# Substitutions in a minibinder against arsenate reductase

The target was arsenate reductase from Rhodobacterales: MKIFGLKNCDKCRAAKKALSAESIFDIKKNPIPTSILKEAYEKFGTALLNRNSTTWRALNLSERDQDQLSLMKKYPTLIKRPLIKTDDGRLFSGWNDRLKETIFS

The starting binder had 68 residues: GYDYKIKMRKVGNEYIFEVTIDSGIVVFIVFTRDDDGSYNFEAKNMDKLPLEEQDEVIDAALDIIKNQ

Predicted starting complex, target first:
């Protein structure tokens, strides 16, 4: 079970506890693996991009026109969190209590 | 849990906590609510607590926020 996000985010903490994960992969401290981000982008598309973040609102027009996968690599806080990869390879974006039942089913 | 005194105030999108631990340590925590409804926090003096106490203090503060 791998959880990508921020250690100081309540949804990421909730996911860690509910899934009994060993740790949260802190995407500000370490670059998310390109293969994981690419796989998530293929599954979720533009929904993976957090356009409601202060990071997004600080970008100029030229920056916003860049390839979204490249933007998320450059600015990890643009990645919607948590991003969860199960041991059997399933991907989930975001967290709520209903997702726990889906993951363990 | 631990016995502690909690003072909280809300300023805009921020919840500001002052948590006094029974040892006398005072921890300050600021939670910011993001547009997606998640909470991110910064803390002062949190590193003075064992990790188990840190988790308990954070969770207690979040419970107060979410049970408003």
């Amino acid at each position: 079970m791998k959880i990508f996000g921020l250690k100081n985010c309540d949804k990421c903490r909730a996911a860690k506890k509910a899934l009994s994960a060993e740790s949260i992969f802190d995407i500000k401290k370490n670059p998310i693996p390109t293969s994981i981000l690419k796989e998530a982008y293929e599954k979720f598309g533009t929904a993976l991009l957090n356009r409601n973040s202060t990071t997004w609102r600080a970008l100029n027009l030229s920056e916003r026109d860049q390839d979204q996968l490249s933007l998320m690599k450059k600015y990890p806080t643009l990645i919607k969190r948590p991003l969860i990869k199960t041991d059997d390879g399933r991907l989930f974006s975001g967290w709520n209590d209903r997702l726990k039942e889906t993951i363990f089913s | 849990g631990y016995d502690y005194k909690i003072k909280m105030r809300k300023v805009g999108n921020e919840y500001i906590f002052e948590v006094t631990i029974d040892s006398g340590i005072v921890v300050f925590i600021v939670f910011t609510r993001d547009d997606d409804g998640s909470y991110n926090f910064e803390a002062k003096n949190m590193d003075k607590l064992p990790l188990e106490e840190q988790d308990e203090v954070i969770d207690a503060a979040l419970d107060i926020i979410k049970n408003q």

All structures and binding effects described here were computed, not measured.

## Step 1: Tryptophan in place of Asp35, aspartate in place of Ile58

This pair made a far poorer predicted binder than the starting design, which remained the parent sequence. The binder's loop residue Asp35 had formed a salt bridge with target Arg57, while its helix residue Ile58 lay against target Arg13. The variant could not be placed reliably, leaving the cause unresolved.

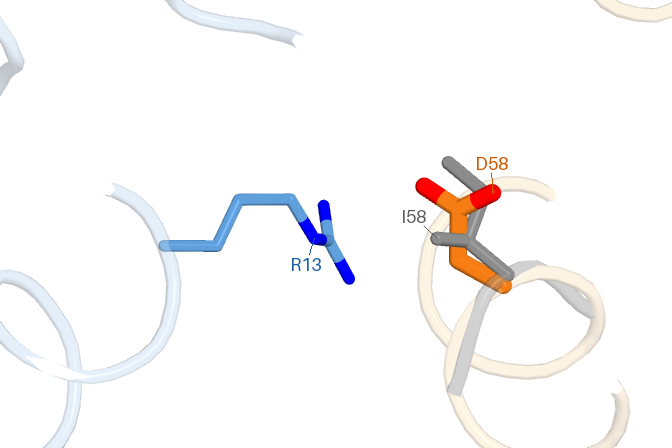
Aspartate in place of Ile58, overlaid on the earlier pose near target Arg13, with old side chains gray, new ones orange and target residues blue. The close-ups each come from a single predicted structure, whose polar contacts are dashed; the discussion ignores those that don't recur across predictions.

## Step 2: Tryptophan in place of Phe41, glutamate in place of Ala43

These substitutions were expected to enhance affinity and were carried forward. On the binder's fourth strand, Trp41 preserved the backbone pairing with target Asn8, added another hydrogen bond to it, and spread its larger ring onto target Cys9 and Asp10. Glu43 also hydrogen-bonded to Asn8, where alanine had made no lasting contact. Either could have supplied the gain.

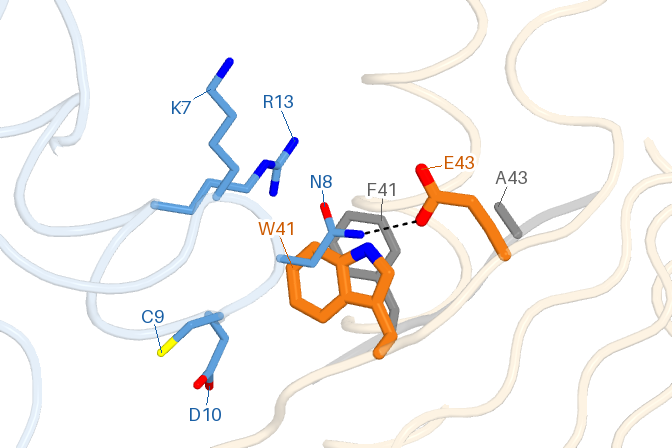
Tryptophan in place of Phe41 and glutamate in place of Ala43, with target Asn8, Cys9, Asp10 and Arg13.

## Step 3: Phenylalanine in place of Glu43, valine in place of Ile58

The change was computed to be unfavorable and was dropped. Phenylalanine gave up the hydrogen bond to target Asn8, and the shorter valine scarcely reached target Arg13. The binder's helix also lost salt bridges to target Arg13 and Lys17.

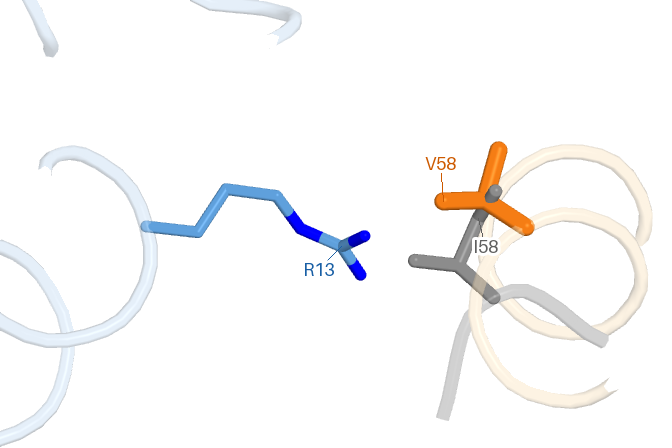
Valine in place of Ile58, beside target Arg13.

## Step 4: Arginine in place of Asn40, aspartate in place of Glu43

Predicted affinity hardly moved, so the parent sequence stood. Aspartate maintained the hydrogen bond to target Asn8. On the same strand, arginine replaced glancing contacts with packing against target Leu6 and Arg81, but repulsion between the arginines may have offset that.

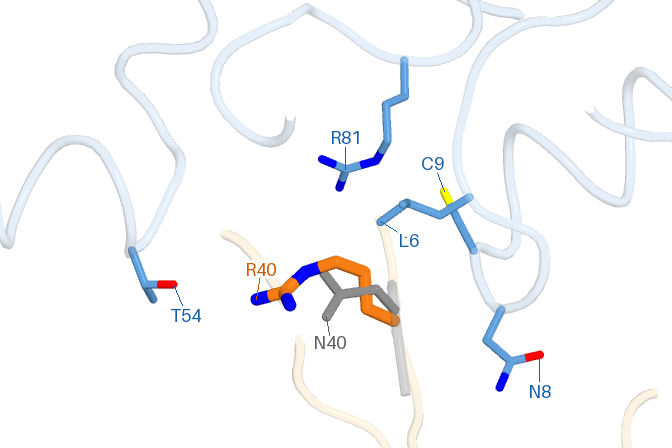
Arginine in place of Asn40, near target Leu6 and Arg81.

## Step 5: Leucines in place of Asp35 and Glu42

This step was computed to be neutral and was not adopted. Leu35 traded a salt bridge with target Arg57 for packing against it, suggesting that the charge was dispensable. Binder position 42, on the fourth strand, had little target contact to lose.

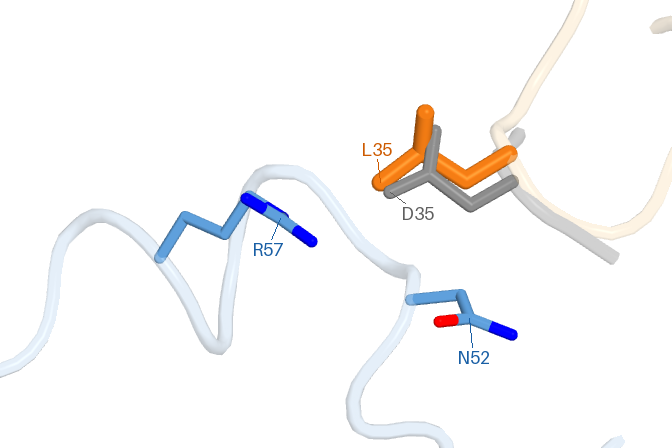
Leucine in place of Asp35, with target Asn52 and Arg57.

## Step 6: Glutamine in place of Asp34, tryptophan in place of Asp59

Together these were expected to hurt badly, and both were discarded. The binder's third-strand Asp34 had paired with target Arg81, and its helical Asp59 with target Arg13 and Lys17. Removing those charges plausibly mattered, although the variant gave no trustworthy pose to inspect.

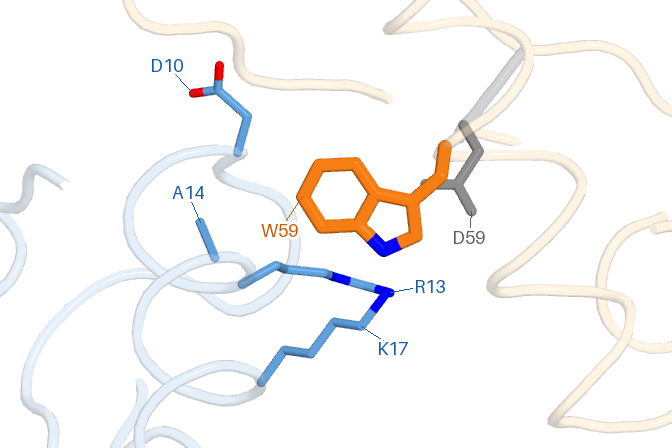
Tryptophan in place of Asp59, near target Arg13 and Lys17.

## Step 7: Isoleucine in place of Tyr39, leucine in place of Asn40

The result was a better predicted binder and became the parent sequence. Ile39 retained the fourth strand's backbone pairing with target Asp10. Leu40 settled against target Cys9 and Arg81, which asparagine had only brushed, and binder Asp36 gained a hydrogen bond to target Asn50. Closer packing may have helped, but neither substitution was tested alone.

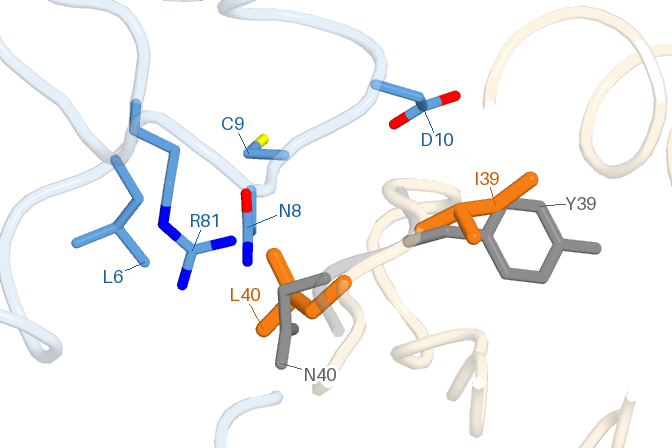
Isoleucine in place of Tyr39 and leucine in place of Asn40, with target Cys9, Asp10 and Arg81.

## Step 8: Tyrosine in place of Ile39, glutamate in place of Leu40

This combination was expected to reduce affinity and was set aside. Glu40 formed a salt bridge with target Arg81, and Tyr39 still paired with target Asp10, but the bond from binder Asp36 to target Asn50 disappeared. A new charge pair was apparently not enough to compensate.

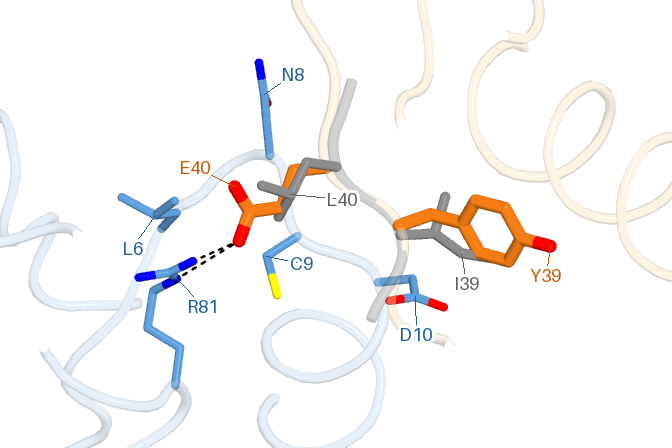
Tyrosine in place of Ile39 and glutamate in place of Leu40, with target Leu6, Cys9, Asp10 and Arg81.

## Step 9: Leucine in place of Lys5, glutamine in place of Asp34

Computed to be favorable, this pair entered the parent sequence. The contacts did not explain why. Position 5, on the binder's first strand, made no steady target contact, position 34 only grazed the target before and after, and binder Lys66 lost its salt bridge to target Asp10. Glutamine's acceptance here suggested that Trp59 had been the larger problem in step 6.

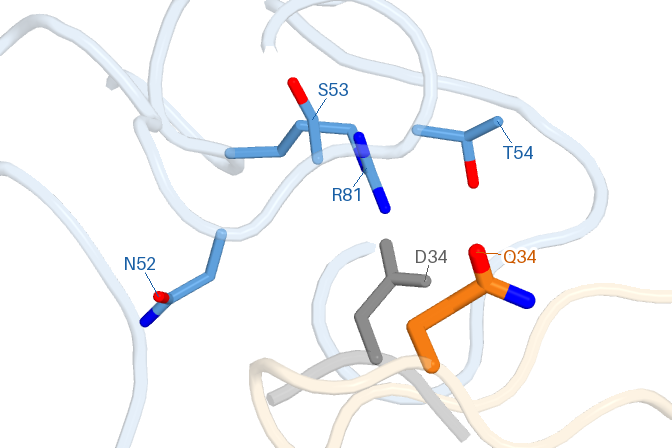
Glutamine in place of Asp34, near target Asn52, Ser53, Thr54 and Arg81.

## Step 10: Proline in place of Lys10, glutamate in place of Val11

These were expected neither to help nor to hurt, and were not kept. Both sat on the binder's first strand, away from the interface.

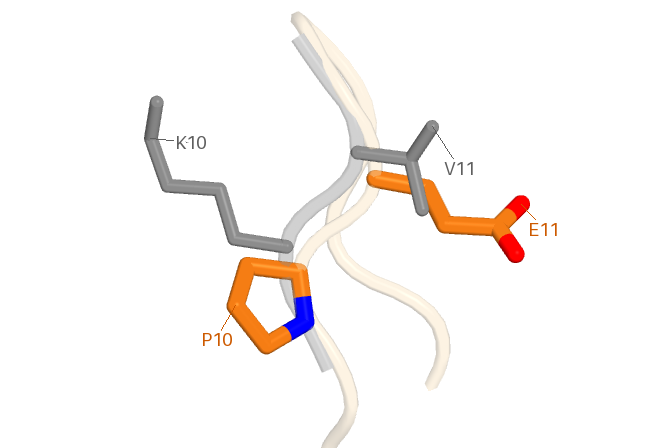
Proline in place of Lys10 and glutamate in place of Val11, with no target residue close enough to draw.

## Step 11: Asparagine in place of Asp36, valine in place of Leu40

A poorer predicted binder resulted, leaving the parent sequence unchanged. In the binder's loop, Asn36 lost the hydrogen bond to target Asn50, while the smaller Val40 touched target Cys9 but no longer packed against Leu6. Target Arg81 also switched its hydrogen bond from binder Ser38 to Gln34.

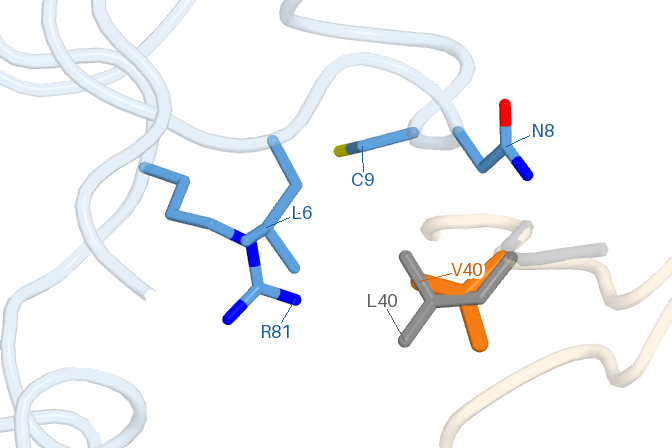
Valine in place of Leu40, among target Leu6, Asn8, Cys9 and Arg81.

## Step 12: Phenylalanine in place of Gln34, valine in place of Ile39

The pair was expected to hurt and was dropped. Phe34 merely skimmed target Asn52 and Thr54, and Val39 kept the contacts with target Asp10. The cost may have been indirect, since binder Asp36 and Ser38 lost their respective hydrogen bonds to target Asn50 and Arg81.

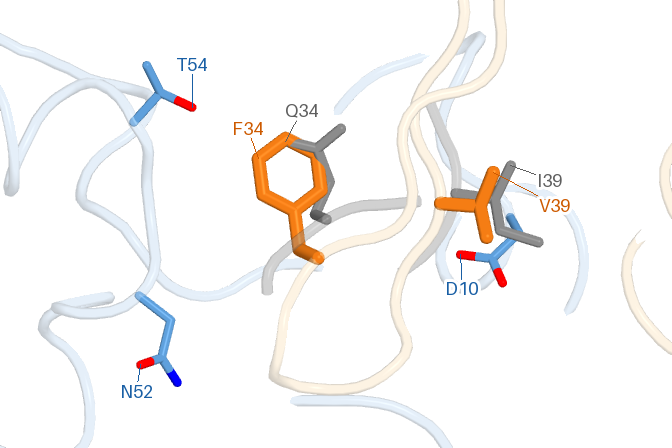
Phenylalanine in place of Gln34 and valine in place of Ile39, with target Asp10, Asn52 and Thr54.

## Step 13: Tyrosine in place of Ile39, phenylalanine in place of Leu49

This variant was computed to be unfavorable and went no further. Binder loop position 49 stayed clear of the target, and Tyr39 held the backbone pairing. Although binder Lys66 regained its salt bridge to target Asp10, the hydrogen bonds to target Asn50 and Arg81 vanished again. With step 8, this hinted that tyrosine suited position 39 less well than isoleucine.

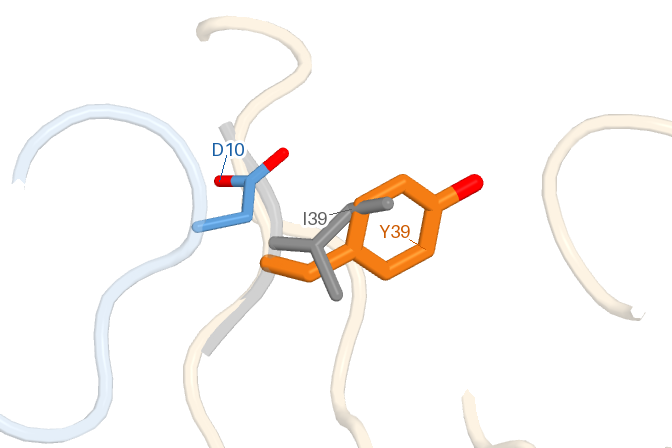
Tyrosine in place of Ile39, beside target Asp10.

## Step 14: Alanine in place of Asp55, glutamine in place of Ile58

These substitutions were expected to reduce affinity sharply and were rejected. Alanine removed salt bridges from the binder's helix to target Arg13 and Lys17, and glutamine exchanged packing on Arg13 for a hydrogen bond. The disruption seemed to spread: binder Trp41 came off Arg13, and binder Ser38 and Glu43 lost their hydrogen bonds to the target.

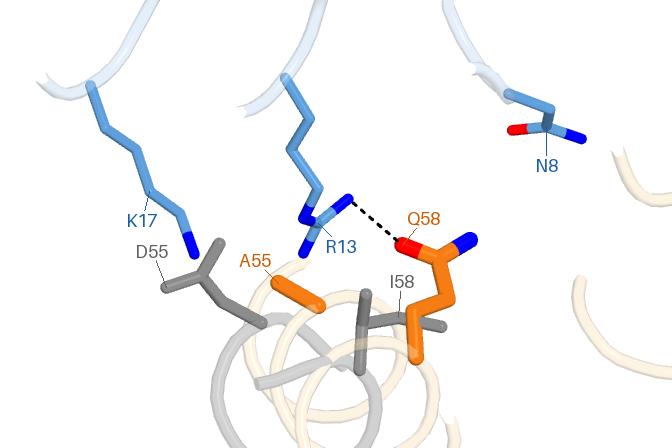
Alanine in place of Asp55 and glutamine in place of Ile58, with target Asn8, Arg13 and Lys17.

## Step 15: Arginine in place of Glu14, leucine in place of Ile39

Predicted binding was essentially unchanged, and the parent sequence stayed. Position 14, on the binder's second strand, did not engage the target, while Leu39 preserved the contacts with target Asp10. Binder Ser38 lost its bond to target Arg81 and binder Leu62 its packing on Asp10, so neither contact appeared essential.

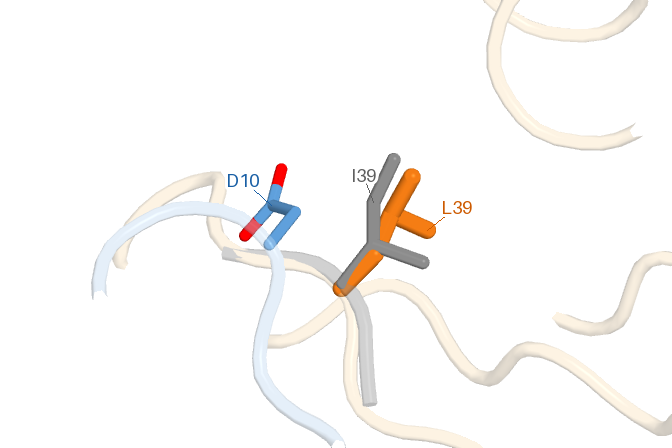
Leucine in place of Ile39, beside target Asp10.

## Step 16: Glutamine in place of Asp55, proline in place of Asp59

This made a far poorer predicted binder, which was discarded. Both aspartates had formed salt bridges with target Arg13 and Lys17. Neither replacement held any steady contact, and binder Ile58 slipped off Arg13. Proline may also have distorted the helix.

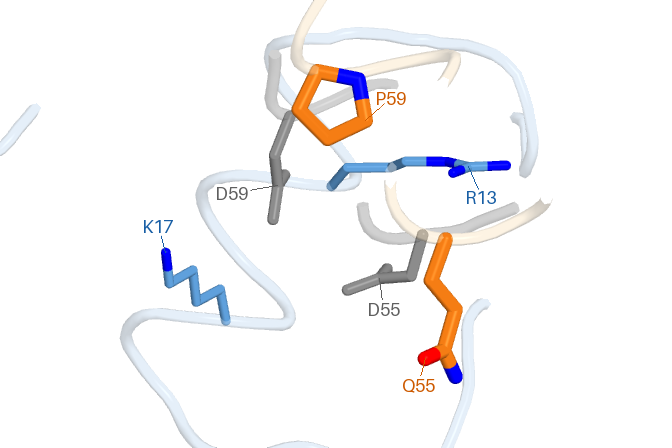
Glutamine in place of Asp55 and proline in place of Asp59, with target Arg13 and Lys17.

## The final design and what the predictions favored

The best design came from step 9: GYDYLIKMRKVGNEYIFEVTIDSGIVVFIVFTRQDDGSILWEEKNMDKLPLEEQDEVIDAALDIIKNQ

It carried Leu5, Gln34, Ile39, Leu40, Trp41 and Glu43, and was a far better predicted binder than the start, with a confidently modelled interface.

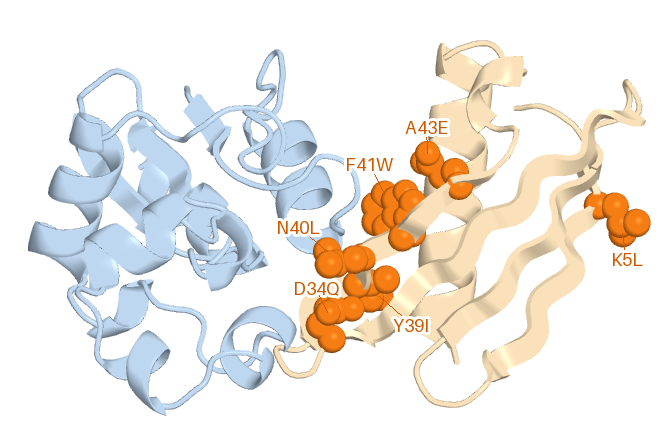
The final complex, with the target pale blue, the binder pale orange and side chains that differ from the start as orange spheres.

The predictions favored a binder strand whose backbone paired with target Asn8 and Asp10. Along it, they favored isoleucine or leucine at 39, leucine at 40 against target Leu6 and Cys9, tryptophan at 41, and glutamate or aspartate at 43 to hydrogen-bond with Asn8. In the adjoining loop, the best designs kept Asp36 bonded to target Asn50.

On the binder's helix, they favored aspartates at 55 and 59 facing target Arg13 and Lys17, with isoleucine at 58 packed against Arg13. Every large predicted loss involved replacing at least one of these three, although always within a pair of substitutions. The main things to avoid were therefore neutralizing those acids or making position 58 polar, followed more tentatively by aromatic residues at 39 or 43 and valine at 39, 40 or 58.